The target was a BrnT family toxin from Pseudomonadota.

Target sequence: MIEFDPDKARLNRLKHGIDFTDVEPVFFDPRAFTTDRPWPTPRGTELRHITTGTDALGRVVTVVWTRRGTNLRLISARRPREDERKHYEEVG

Starting minibinder: GLKKLSKKEEDQVLLMLYYNGMKFYIGEVEKYKKEHGKEPDKEKVFKKVMKQLKENFPENKDWAKYYKQDIVDMLNRNSDLDKMEQVMDLDMGF

All structures and binding outcomes described here were predicted by computation rather than measured.

In our computational screen, D89Y/M92L was predicted to weaken binding relative to the starting design, which remained the baseline. Binder D89, on helix 4, had formed a salt bridge with target R48 and a backbone hydrogen bond to target K8, while M92 had rested against target H16 and R78. Neither replacement kept a steady contact, and binder D91 lost its hold on target R37 and W39. Removing an acid beside an arginine probably hurt, although the two mutations could not be judged separately.

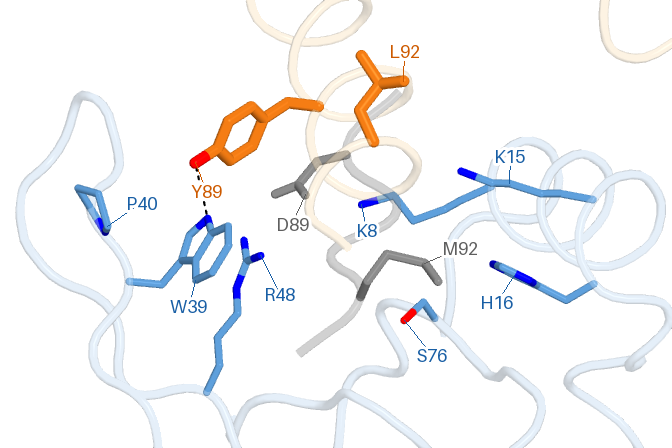
D89Y/M92L is shown with target K8, H16, W39 and R48, with old side chains in gray, new ones in orange and target residues in blue. Here and below, any dashes link polar atoms that lie close in one sampled model; the text follows the consensus of the predictions, so the two can differ.

As long as M74Q/G93T was included, the binder was expected to fall far short of the baseline. On helix 3, M74 had lain against target D7, whereas glutamine hydrogen-bonded to target R10. Position 93, in the binder's tail, only grazed the target before and after. Threonine allows fewer backbone shapes than glycine, which might explain why nearby binder D91 lost target R37 and W39.

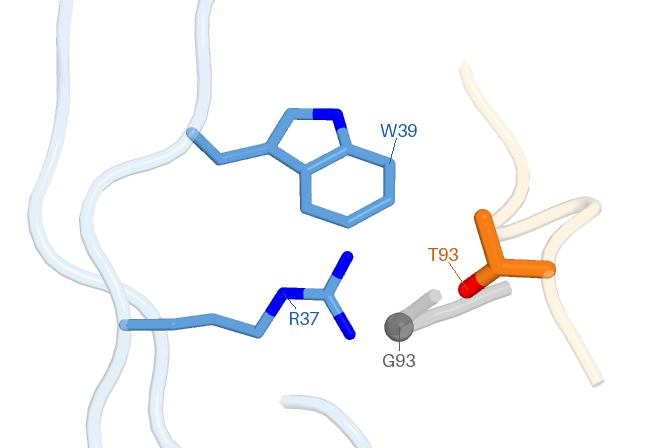
G93T is shown with target R37 and W39, the old binder overlaid on the new pose.

L14Y/L90Q on the binder sent predicted binding far below the baseline. The tyrosine, on helix 1, kept the contact with target L14 and added a hydrogen bond to target R10. On helix 4, however, L90 had nestled against target K8, L11 and N12, and glutamine merely brushed target K8 and K15. A polar amide was probably a poor substitute on a surface formed partly by leucine and the hydrocarbon stem of lysine.

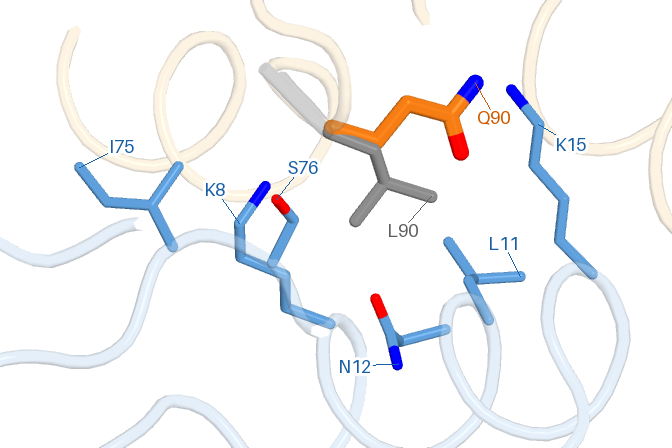
L90Q is shown with target K8, L11, N12 and K15.

Under D82W/V87D, modelled binding was far worse. These helix 4 positions had supplied a salt bridge to target R43 and packing against target D7, respectively. The variant could not be placed reliably, so its contacts were unknown. The earlier pose suggested two problems: tryptophan removed a favorable charge pair, and the new aspartate would have faced another acid.

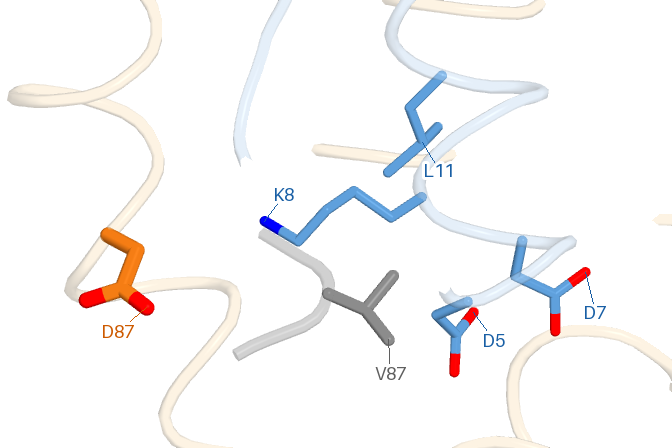
V87D is overlaid on the earlier design's pose, with target D5, D7, K8 and L11.

The verdict on D11V/Y18W was that it was predicted to bind far worse. On helix 1, D11 had touched target L14, and Y18 had spread across target R10, L11 and L14. No trustworthy pose emerged for the variant. Tryptophan may have been too bulky for the space against the target helix, but a cost from the valine could not be excluded.

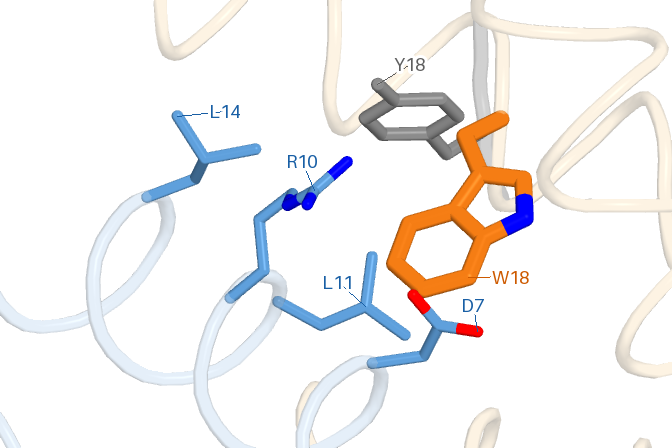
Y18W is overlaid on the earlier design's pose, with target D7, R10, L11 and L14.

Due to M22W/D91V, the predicted interaction was severely undermined. Binder M22, on helix 1, had leaned on target L11. Binder D91 had formed salt bridges with target R37 and R48 and packed against target W39 and V64. Valine could not replace that charge pairing, and tryptophan may have crowded helix 1, though without a dependable pose both explanations stayed tentative.

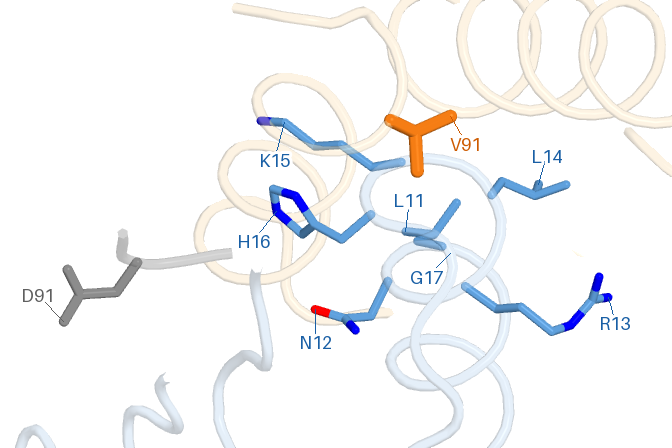
D91V is overlaid on the earlier design's pose, with target L11 through G17 drawn.

In the screen, V87N/F94Q was predicted to weaken binding. Binder position 87 traded packing on target D7 for a hydrogen bond to target D5. At the binder's last position, glutamine still touched target R81 but lacked the backbone hydrogen bond that F94 had made to target R37. Binder D91 also lost its salt bridge to that arginine. The new polar contacts apparently did not repay these losses.

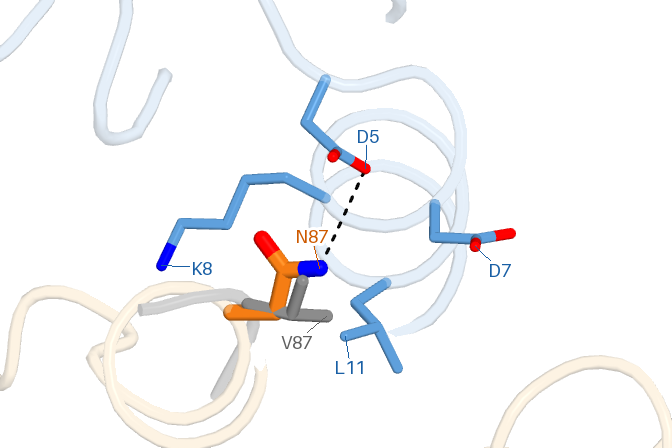
V87N is shown with target D5, D7, K8 and L11.

With Y18L/M74I included, the binder was expected to outbind the baseline. Leucine at 18 touched only target L11, where tyrosine had also reached target R10 and L14, and isoleucine at 74 kept the packing on target D7. Around them, binder D70 gained a salt bridge with target R10, binder R77 no longer sat near that like charge, and binder L90 reached target K15. The benefit may thus have come from a better arrangement of neighboring charges. Neither mutation was tested alone, and both were carried into the new baseline.

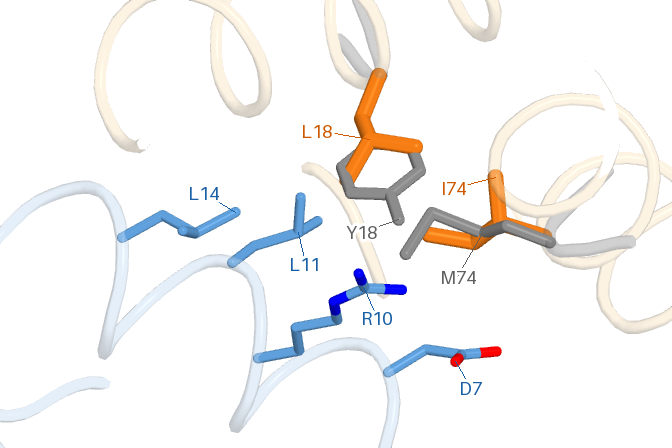
Y18L/M74I is shown with target D7, R10, L11 and L14.

L14F/F94E on the binder brought computed binding sharply down from the new baseline. Phenylalanine at 14 touched target R10 as well as target L14, but neighboring binder L15 lost target L11. In the tail, glutamate gave up the packing on target R81 and the backbone hydrogen bond to target R37, and only skimmed them. An acid near arginines can look attractive, yet this one formed no salt bridge.

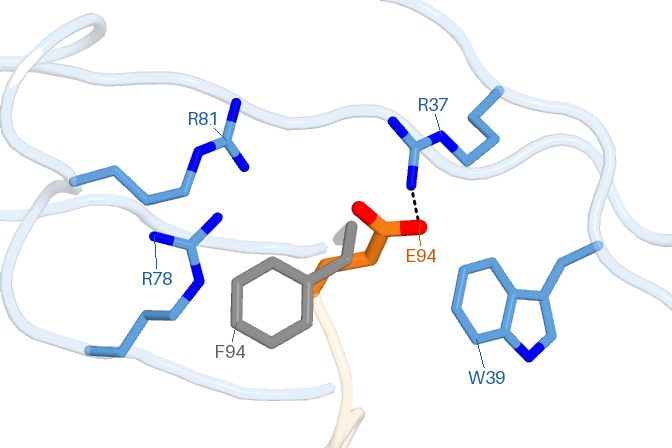
F94E is shown with target R37, W39, R78 and R81.

Under D70E/M92F, predicted binding was worse. The longer acid on helix 3 preserved the salt bridge with target R10. Phenylalanine at 92, by contrast, found no stable partner, whereas methionine had engaged target H16 and R78, and binder F94 slipped off target R81. A rigid ring may have been unable to settle where the flexible methionine had lain.

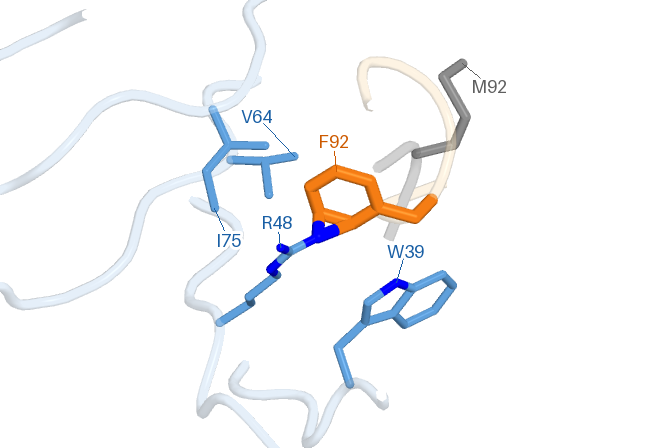
M92F is shown with target W39, R48, V64 and I75, the old binder overlaid on the new pose.

As for the L14Y/L90W variant, it was modelled to bind far worse. The tyrosine again hydrogen-bonded to target R10. Tryptophan at 90 retained target L11 and K15 but lost target K8 and N12. Since both a polar and a large aromatic replacement had fared badly, leucine seemed to fit this site in this pose. Both variants also carried L14Y, however, so the tyrosine could equally have been responsible.

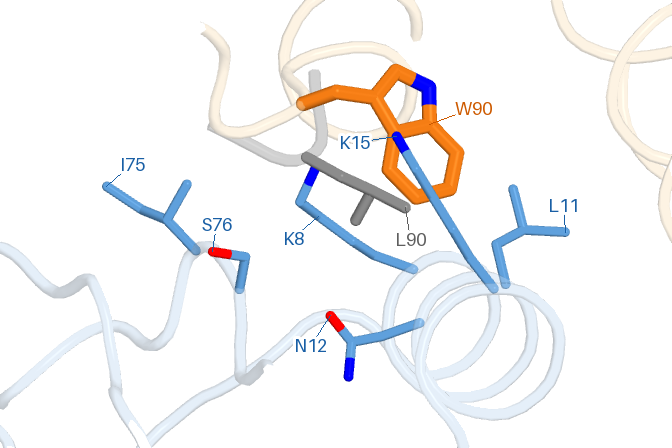
L90W is shown with target K8, L11, N12 and K15.

Due to D11E/D89E, the computed interaction was weakened. Each mutation lengthened an acid by one carbon, and each kept its partners: target L14 for position 11, and target K8 and R48 for position 89. These contacts did not explain the result. Elsewhere, binder L15 and M22 lost target L11 and binder L90 lost target K8, hinting that the longer side chains had disturbed the surrounding fit.

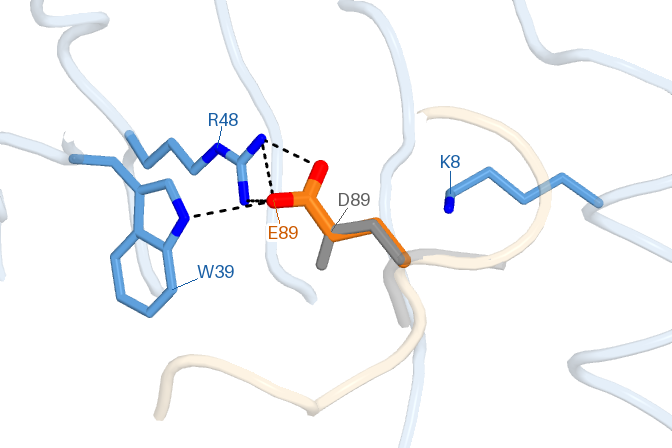
D89E is shown with target K8, W39 and R48.

Our screen predicted that L15V/D91Y would greatly weaken binding. Binder L15, on helix 1, had covered target L11, L14 and K15, and D91 had paired with target R37 and R48. The variant's placement was too uncertain to reveal new contacts. Valine's shorter reach and tyrosine's lack of charge were both plausible causes, and the latter echoed the earlier variant containing D91V.

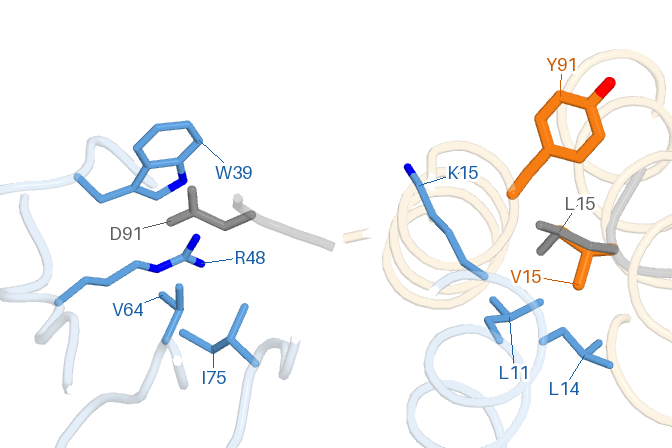
L15V/D91Y is overlaid on the earlier design's pose, with target L11, L14, K15, W39 and R48.

As long as it carried L15Q/M22I, the binder was expected to trail the baseline by a wide margin. Both original helix 1 residues had packed against target L11. Glutamine kept target L14 and K15 but lost that leucine, and isoleucine scarcely reached it. Uncovering this hydrophobic side chain probably cost more than a new salt bridge between binder K83 and target D5 returned.

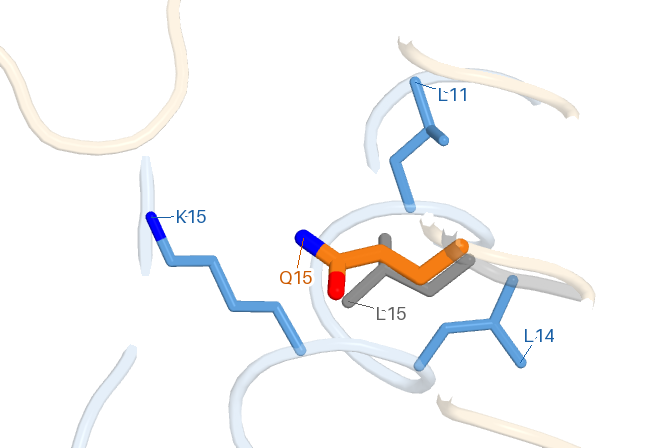
L15Q is shown with target L11, L14 and K15.

Q86F/M92D on the binder raised predicted binding above the baseline, and the pose shifted. On helix 4, Q86 had offered a backbone hydrogen bond to target K8, whereas phenylalanine lay across target D5, D7, K8 and L11. Position 92 left target H16 and R78 to pack against and hydrogen-bond with target W39. Binder L15 and M22 lost target L11, but binder I74 gained it, and binder L81 met target R43. The broad ring plausibly helped cover the target helix while aspartate gave the tryptophan a polar partner. Their shares could not be separated, and both joined the baseline.

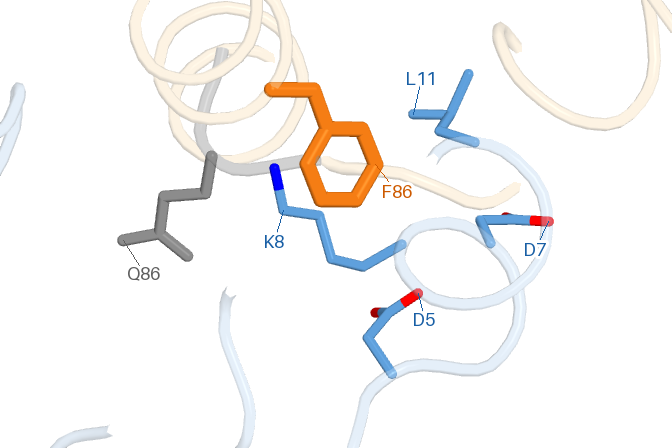
Q86F is shown with target D5, D7, K8 and L11.

Under L15F/F86E, modelled binding was about the same, and the baseline was kept. The pose shifted again. Glutamate at 86 surrendered the ring's packing but formed salt bridges with target R68 and R73. Phenylalanine at 15 added target L11 to its contacts with target L14 and K15, and binder M22 also returned to target L11, while binder R77 again approached the like charge of target R10. Gains and losses appeared to cancel.

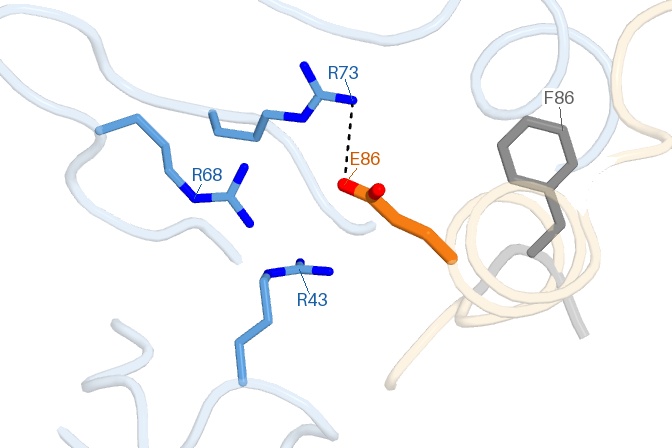
F86E is shown with target R43, R68 and R73, the old binder overlaid on the new pose.

The best design overall carried Y18L/M74I/Q86F/M92D. It was predicted to bind far better than the starting design, with a confidently modelled interface.

Final sequence: GLKKLSKKEEDQVLLMLLYNGMKFYIGEVEKYKKEHGKEPDKEKVFKKVMKQLKENFPENKDWAKYYKQDIVDILNRNSDLDKMEFVMDLDDGF

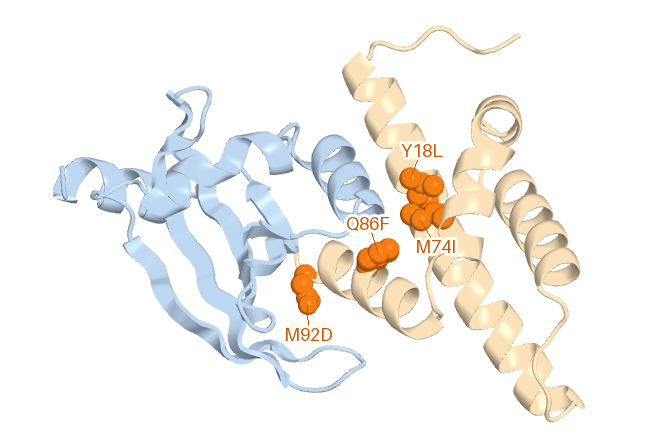
The whole final complex is shown with the target in pale blue, the binder in pale orange and side chains that differ from the start as orange spheres.

Taken together, the predictions favored nonpolar cover for target L11 and L14. In the final binder, L14 and L15 lay against target L14, while L18, I74 and F86 covered target L11. Which position supplied that cover seemed negotiable, since glutamate at 86 was tolerated alongside phenylalanine at 15. Around this patch they favored complementary charges: acids at binder 70 for target R10, at 82 and 85 for target R43, and at 85 and 89 for target R48, with arginine at 77 for target D7. Near the binder's end, D92 met target W39, and the aromatic F94 lay against target W39, V64 and S76.

Because mutations came in pairs, the warnings for single positions remained inferences. The predictions disfavored polar replacements at binder 15, 87, 90 and 94, aromatic rings at 14, tryptophan at 18, 22 or 90, and leucine or phenylalanine at 92. They also disfavored removing the acids at 82, 89 and 91, although D91 had no steady contact in the final pose. Above all, they gave little reward for an extra hydrogen bond or salt bridge when the packing it displaced was not restored elsewhere.